The target was a YecA family protein from Nitrosococcus, possibly just one domain of it. The site was mostly helical, with nonpolar patches among charged side chains, plus a few loop segments.

Target sequence: MADIYSKLLEALRNLDSYADLPEIHGSLCGFLCARKNQTAKTWAEEIAPQASNNDKKKLEALFEFTEQQINSPDLDIRLLLPDDEQSLNQRTEALASWSRGLLYGLGIGGLRKETVLDGDTQEFLKDAAKIAKMVHFPSNDSQEDEAAYNEIVEYLRMGLLLLYESLHPADSGPSL

Starting binder: MRELIEALGFFFQERRLIVAERLGRLFGNFDREDFLPDDDSEDWLRDVYYEAGLPETYERFFA

This is the structural model for those sequences.
């Protein structure tokens, strides 16, 4: 049976109005973090207001799937990045795109300037800002460069989980 | 849930120092001093968005 995530990726490749999937997914994650009770329709309209209704439905499906992942007790959210068949340069560029998307998504998602964040969460957002502007260094596919990429991906994934949990403190049992 | 946030913060800090070296391998404009602790900015969020190249996002949603 085909994986729901894989089906969503295939549908998203056919979007006419927005092609940078890492940036899209970063903005989705930031939007989910920014406030409780976000809706898929609001996000899709904000990031792709000119998209067809069919394309907006695809974005809404990705939103709903990602929301379930980030609320999962297994901590199994997966960043939407190019697979390992793509060059390390392309994958490294995707880290910057995803990080830029995260910060954009926090803005459109309604993070308030007055929100008190702990020091670790502030450090993560500062790091994401620096990563968002970074330019990849040409890589020649060494094992060390592959390992470095995977460590940064896991770092971003942990930072995302920290950010989300910090902005969604458990009170009425939302994430059992 | 409080314990989850504390555990995530602990693992985040352990990885942060290691990841700074890893960023230096993959990104040509890496500056290790950017990842040292910094707590002096009063409008740290503006600095985040301007650093990221998103000044219009900051001005639209946070100013």
């Amino acid at each position: 049976m085909a994986d729901i995530y894989s089906k969503l990726l295939e549908a998203l490749r056919n979007l006419d109005s927005y092609a940078d999937l890492p940036e899209i997914h970063g903005s989705l994650c930031g939007f989910l973090c920014a406030r409780k009770n976000q809706t898929a329709k609001t996000w899709a309209e904000e990031i792709a207001p000119q998209a067809s209704n069919n394309d907006k439905k695809k974005l809404e499906a990705l939103f709903e799937f990602t929301e379930q992942q980030i609320n999962s007790p297994d901590l199994d959210i997966r960043l939407l990045l190019p697979d390992d068949e793509q060059s390390l340069n392309q994958r490294t560029e995707a880290l910057a795109s995803w990080s830029r998307g995260l910060l954009y998504g926090l803005g459109i998602g309604g993070l308030r300037k007055e929100t008190v964040l702990d020091g670790d969460t502030q450090e993560f957002l500062k790091d994401a800002a620096k990563i968002a502007k970074m330019v990849h260094f040409p890589s020649n596919d060494s094992q060390e460069d592959e390992a470095a990429y995977n460590e940064i991906v896991e770092y971003l994934r942990m930072g995302l989980l920290l950010l989300y949990e910090s902005l969604h403190p458990a009170d009425s049992g939302p994430s059992l | 849930m409080r314990e989850l946030i504390e555990a995530l913060g602990f693992f985040f800090q352990e990885r942060r120092l290691i990841v700074a070296e890893r960023l230096g391998r993959l990104f040509g404009n890496f500056d290790r001093e950017d990842f040292l602790p910094d707590d002096d900015s009063e409008d740290w969020l503006r600095d985040v968005y301007y650093e990221a190249g998103l000044p219009e996002t900051y001005e639209r949603f946070f100013a």

Every structure and binding outcome here was computed, and none was measured. The binder had three helices, with a long loop after the first. Each mutant was compared with the parent, meaning the best design up to that point. Swaps always refer to binder residues.

## Mutant 1: position 13

With Gln13 to Lys in place, the binder's grip was predicted to stay about the same. In helix 1, Gln13 had hydrogen-bonded to the target's Asp120 and Glu123. Lysine formed a salt bridge with Asp120 but let go of Glu123, apparently an even trade.

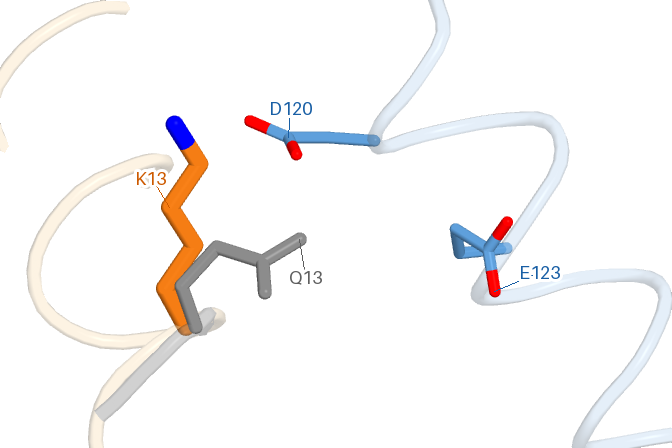
Gln13 to Lys near Asp120 and Glu123, with the old side chain gray, the new one orange and target residues blue. Here and below, any dashes link polar atoms that lie close in one sampled model; a bond that most other predictions lack is treated as absent in the text.

## Mutant 2: position 51

Once the binder acquired Glu51 to Trp, the modelled complex was about as stable as before. This helix 2 position still lay against the target's Ala129 and Lys130 but lost its salt bridge to Lys133, suggesting that the charge pair was dispensable.

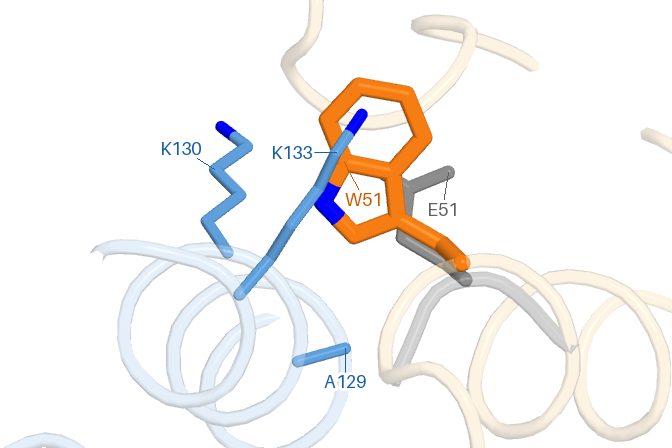
Glu51 to Trp with the target's Ala129, Lys130 and Lys133.

## Mutant 3: position 54

Leu54 to Tyr probably impaired binding, going by the prediction. Leu54, in the loop between helices 2 and 3, had nestled against the target's Arg100, Leu103 and Tyr104. Tyrosine reached the target's Glu23 with a hydrogen bond but left Leu103, and the binder's Thr57 slipped off Tyr104. The rigid ring may have fitted this spot poorly.

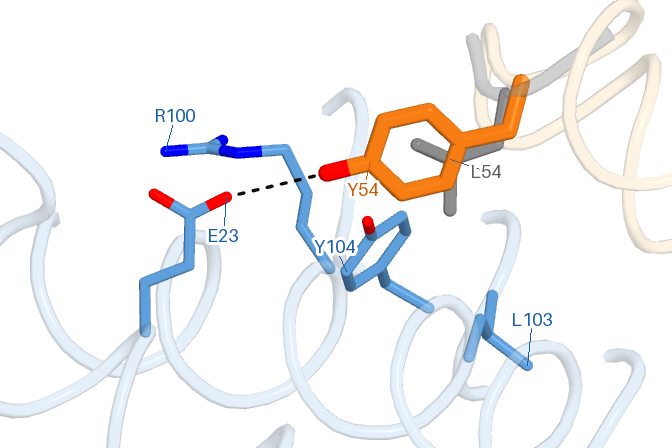
Leu54 to Tyr with the target's Glu23, Arg100, Leu103 and Tyr104.

## Mutant 4: positions 8, 28 and 54

After Leu8 to Ala, Gly28 to Ser and Leu54 to Met, the predicted interaction was essentially undisturbed. Ala8 gave up leucine's contacts with the target's Leu161, Leu162 and Glu165, and Ser28 lost glycine's backbone hydrogen bond to the target's Val135. Flexible, nonpolar Met54 kept all of leucine's partners, which may explain why it was tolerated.

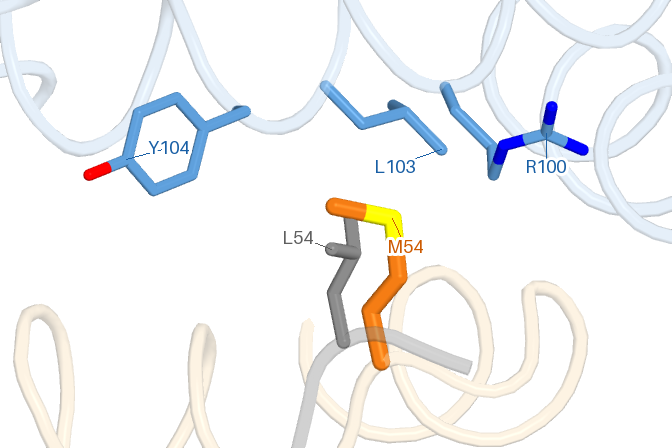
Leu54 to Met with the target's Arg100, Leu103 and Tyr104.

## Mutant 5: positions 22 and 28

Given Arg22 to Ala and Gly28 to Ser, the binder's hold was expected to tighten, and this mutant became the parent. Ala22 in helix 1 stayed against the target's Ala148 and Ile152, dropping only Glu151, so a small side chain seemed sufficient. This time Ser28 kept the backbone bond to the target's Val135, added another hydrogen bond to that backbone and touched Phe137. Since serine had behaved differently in mutant 4, neither swap could be credited alone.

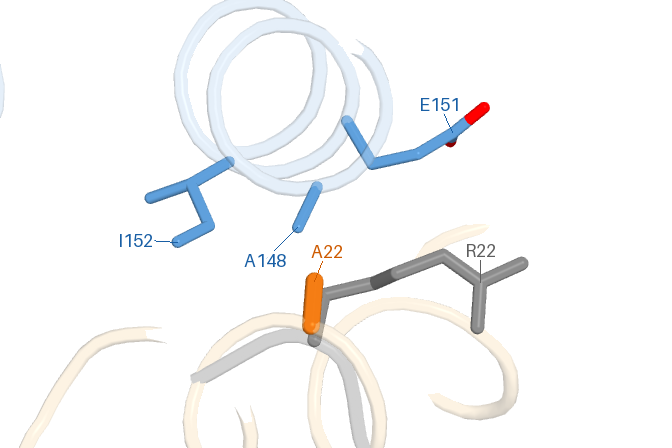
Arg22 to Ala with the target's Ala148, Glu151 and Ile152.

## Mutant 6: positions 23 and 54

When the binder took on Leu23 to Lys and Leu54 to Ala, the computed complex was far less stable. Leu23 had sat among the target's Ile131, Met134 and Ile152. Lysine kept only Ile131 and turned to form a salt bridge with Asp127, while Ala54 made no lasting target contact. Stripping two hydrophobic patches likely cost much more than the bridge repaid, though each swap's share was unknown.

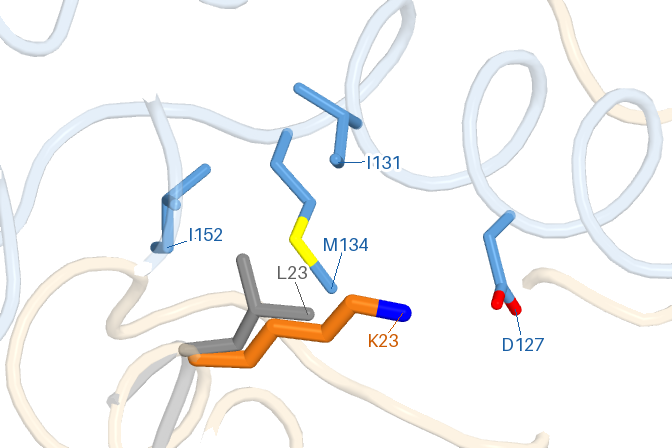
Leu23 to Lys with the target's Asp127, Ile131, Met134 and Ile152.

## Mutant 7: position 30

Phe30 to Ile was predicted to weaken binding. Both side chains touched the target's Met134 from the long loop, so the local contacts did not explain the result. Farther away, the binder's Arg15 left the target's Glu154 and Tyr155, hinting at a shift in helix 1.

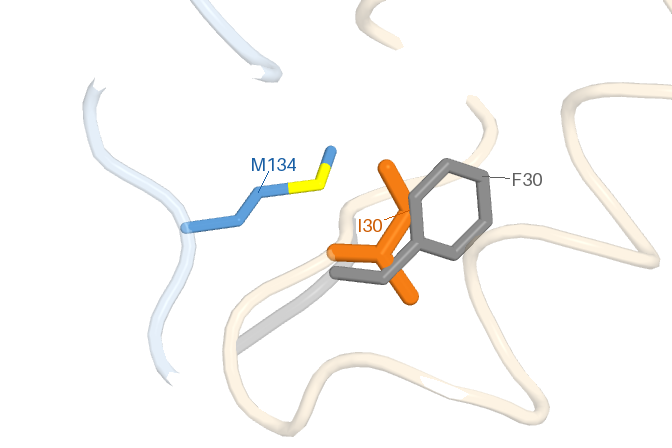
Phe30 to Ile beside the target's Met134.

## Mutant 8: positions 12, 13 and 39

Through Phe12 to Leu, Gln13 to Arg and Asp39 to Asn, the modelled interaction was reinforced, and all three swaps were carried forward. Leu12 kept the target's Tyr155, Gly159 and Leu162 and gained Met158, while giving up Asp120, Glu123 and Phe124. Arg13 replaced glutamine's hydrogen bonds with a salt bridge to Asp120. Asp39 had no stable contact, and Asn39 only grazed the target's Glu123 and Lys126.

Lysine had made the same bridge in mutant 1 without benefit, so the bridge alone seemed an unlikely explanation. Leucine's fit or reduced negative charge near the acidic patch may have contributed.

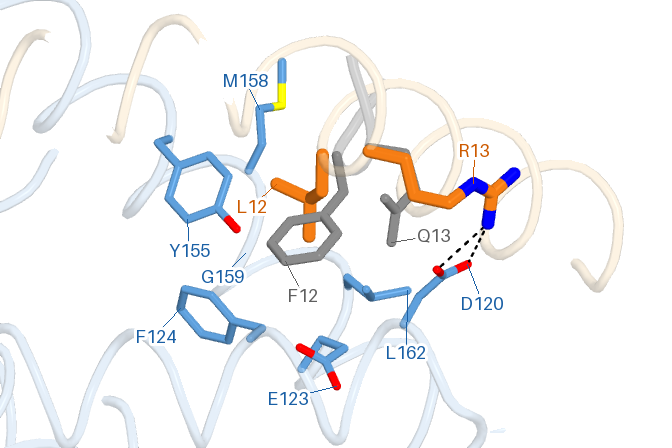
Phe12 to Leu and Gln13 to Arg with the target's Asp120, Glu123, Phe124, Tyr155, Met158, Gly159 and Leu162.

## Mutant 9: position 57

With Thr57 to Val present, the predicted grip held roughly steady. These similarly shaped side chains both rested on the target's Tyr104 from helix 3, so the hydroxyl appeared unnecessary. A new hydrogen bond from the binder's Tyr49 to the backbone of the target's Gly107 brought no clear gain.

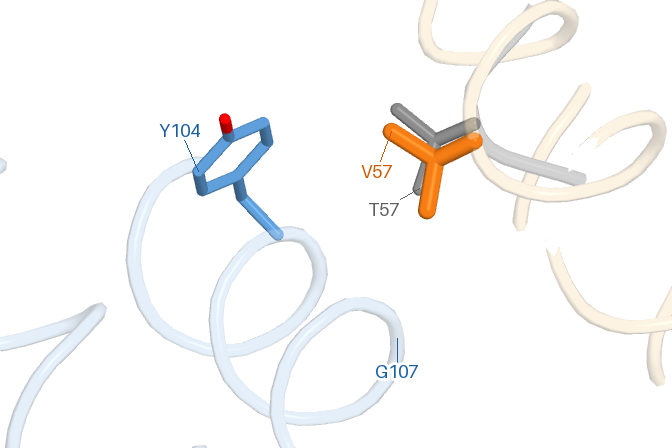
Thr57 to Val with the target's Tyr104 and Gly107.

## Mutant 10: positions 13, 27 and 30

With Arg13 to Lys, Phe27 to Met and Phe30 to Leu, the complex was expected to be less stable. Lys13 preserved the bridge to the target's Asp120. Phe27 had spanned the target's Thr92, Met134, Val135 and His136, whereas methionine reached only Met134, and Leu30 drifted off that residue. The binder's Ser28 and Asn29 also lost hydrogen bonds to the target's backbone. One or both rings may have been bracing the loop.

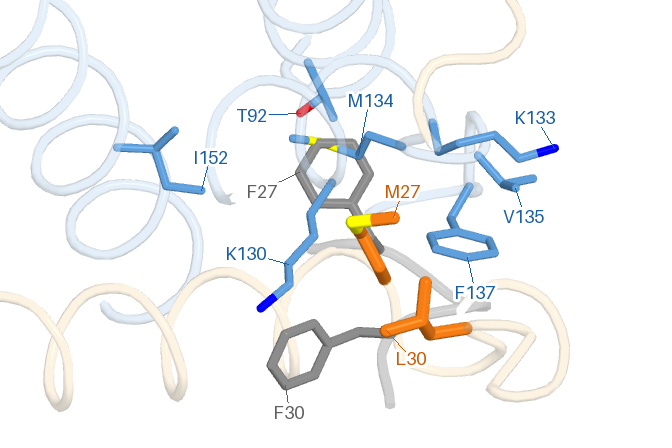
Phe27 to Met and Phe30 to Leu near the target's Thr92, Lys133, Met134, Val135 and Phe137.

## Mutant 11: positions 8 and 34

Leu8 to Phe and Asp34 to Leu probably made little difference to computed binding. Phe8 added the target's Leu75, Met158 and Glu165 to its existing partners, but the binder's Leu12 lost the target's Leu162, perhaps offsetting this. Leu34 in the long loop retained the hydrogen bond to the target's Lys130, which came from the backbone and needed no acidic side chain.

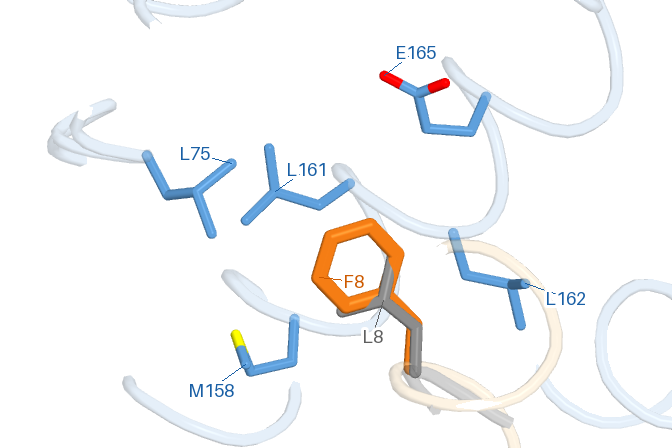
Leu8 to Phe with the target's Leu75, Met158, Leu161, Leu162 and Glu165.

## Mutant 12: positions 11, 16 and 53

Owing to Phe11 to Lys, Arg16 to Met and Gly53 to Asn, the predicted interaction was undermined. Lys11 still touched the target's Met158, and position 53 went from marginal contact to nothing persistent. Arg16 in helix 1 had formed salt bridges with the target's Glu123 and Asp127, which neutral methionine could not replace. That was the likeliest cause, although it was not tested alone.

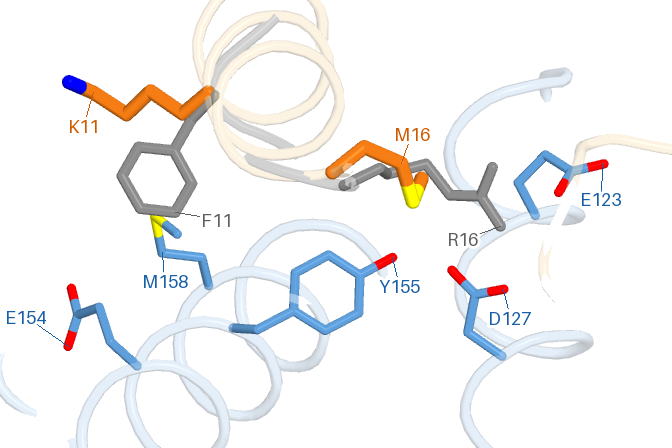
Arg16 to Met and Phe11 to Lys with the target's Glu123, Asp127, Tyr155 and Met158.

## Mutant 13: positions 25 and 45

With Arg25 to Asn and Leu45 to Asp installed, the modelled hold loosened. Near the end of helix 1, Arg25 had lain along the target's Glu144 and Ala148 and paired with Asp145, while the shorter asparagine only skimmed that surface. Asp45 in helix 2 traded packing against the target's Lys113 for a salt bridge, and the binder's Phe62 lost that lysine. Either swap could have been responsible.

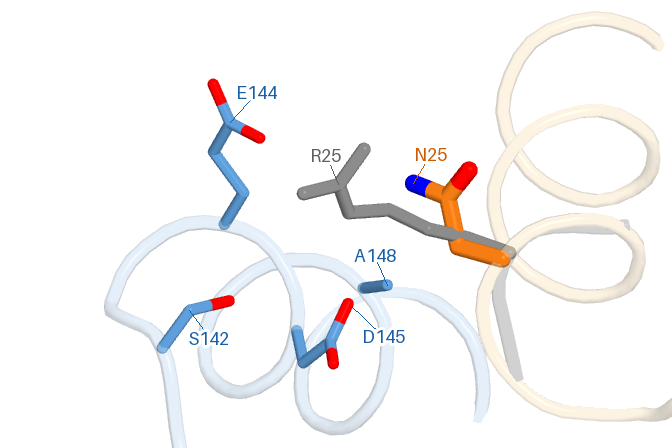
Arg25 to Asn with the target's Ser142, Glu144, Asp145 and Ala148.

## Mutant 14: position 30

When the current parent received Phe30 to Ile, the computed complex was about as stable as before. Contact with the target's Met134 again survived, now with no changes elsewhere. The penalty in mutant 7 may therefore have depended on the surrounding sequence, or reflected variation between predictions.

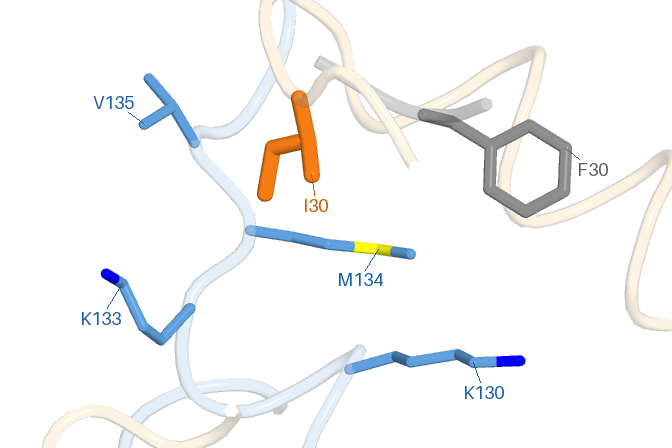
Phe30 to Ile, with the old binder laid onto the new pose, near the target's Lys130, Lys133, Met134 and Val135.

## Mutant 15: positions 8, 25 and 34

Leu8 to Ala, Arg25 to Lys and Asp34 to Phe together had little effect on predicted binding. Ala8 kept only the target's Leu162, and Lys25 lost the bridge to Asp145. Phe34 gave up the backbone bond to the target's Lys130 but spread over Asp127, Lys130 and Met134, as the binder's Phe35 withdrew from the first two. Either the new packing compensated or the Arg25 bridge mattered little.

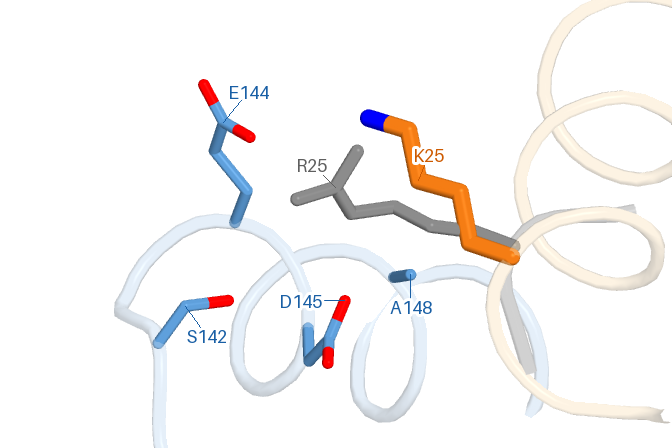
Arg25 to Lys with the target's Ser142, Glu144, Asp145 and Ala148.

## Mutant 16: position 35

Thanks to Phe35 to Trp, the modelled interaction was strengthened, and the swap was kept. The larger ring stayed against the target's Asp127 and Lys130 and extended to Tyr155, plausibly tying the long loop to another target helix. The backbone of the binder's Gly53 also gained a hydrogen bond to the target's Arg100.

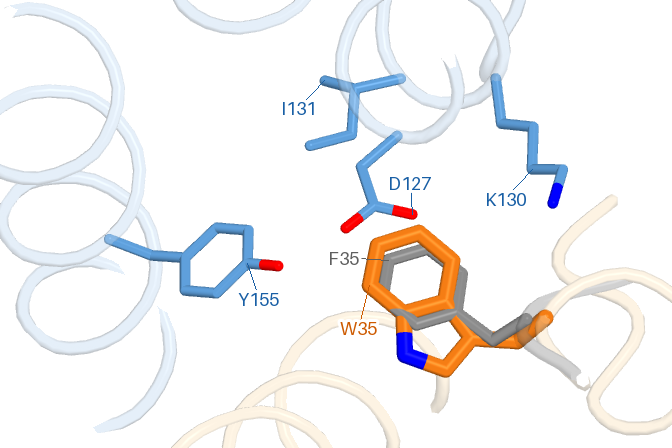
Phe35 to Trp with the target's Asp127, Lys130, Ile131 and Tyr155.

## What this target wanted

Mutant 16 was the best design, with a confidently modelled interface and much better predicted binding than the start. It carried Phe12 to Leu, Gln13 to Arg, Arg22 to Ala, Gly28 to Ser, Phe35 to Trp and Asp39 to Asn.

Final binder: MRELIEALGFFLRERRLIVAEALGRLFSNFDREDWLPDNDSEDWLRDVYYEAGLPETYERFFA

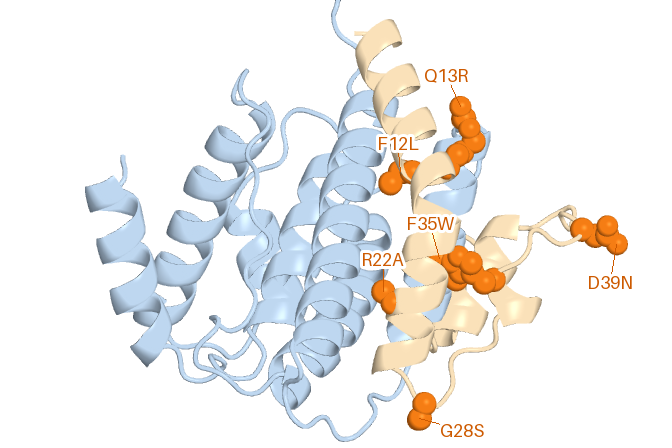
The final complex, with the target pale blue, the binder pale orange and side chains that differ from the start as orange spheres.

The predictions favored nonpolar binder residues at the main patches: Leu12 near the target's Met158 and Leu162, Leu23 against Ile131 and Ile152, Phe27 beside Met134, and leucine or methionine at 54 against Leu103. Trp35 was the only improvement isolated as a single swap. The binder's Trp44, Val48, Phe61 and Phe62 also lined the interface but were never varied.

Favored designs also had positive side chains at 13 and 16 facing the target's Asp120, Glu123 and Asp127, alanine at 22, and a loop hydrogen-bonded to the backbone of the target's Val135. Binder positions 8, 34, 51 and 57 appeared forgiving. The predictions argued against tyrosine at 54 and, from combined swaps, against shrinking Leu54, removing the Phe27 ring, neutralizing Arg16 or trading the packing of Leu23 or Leu45 for a salt bridge.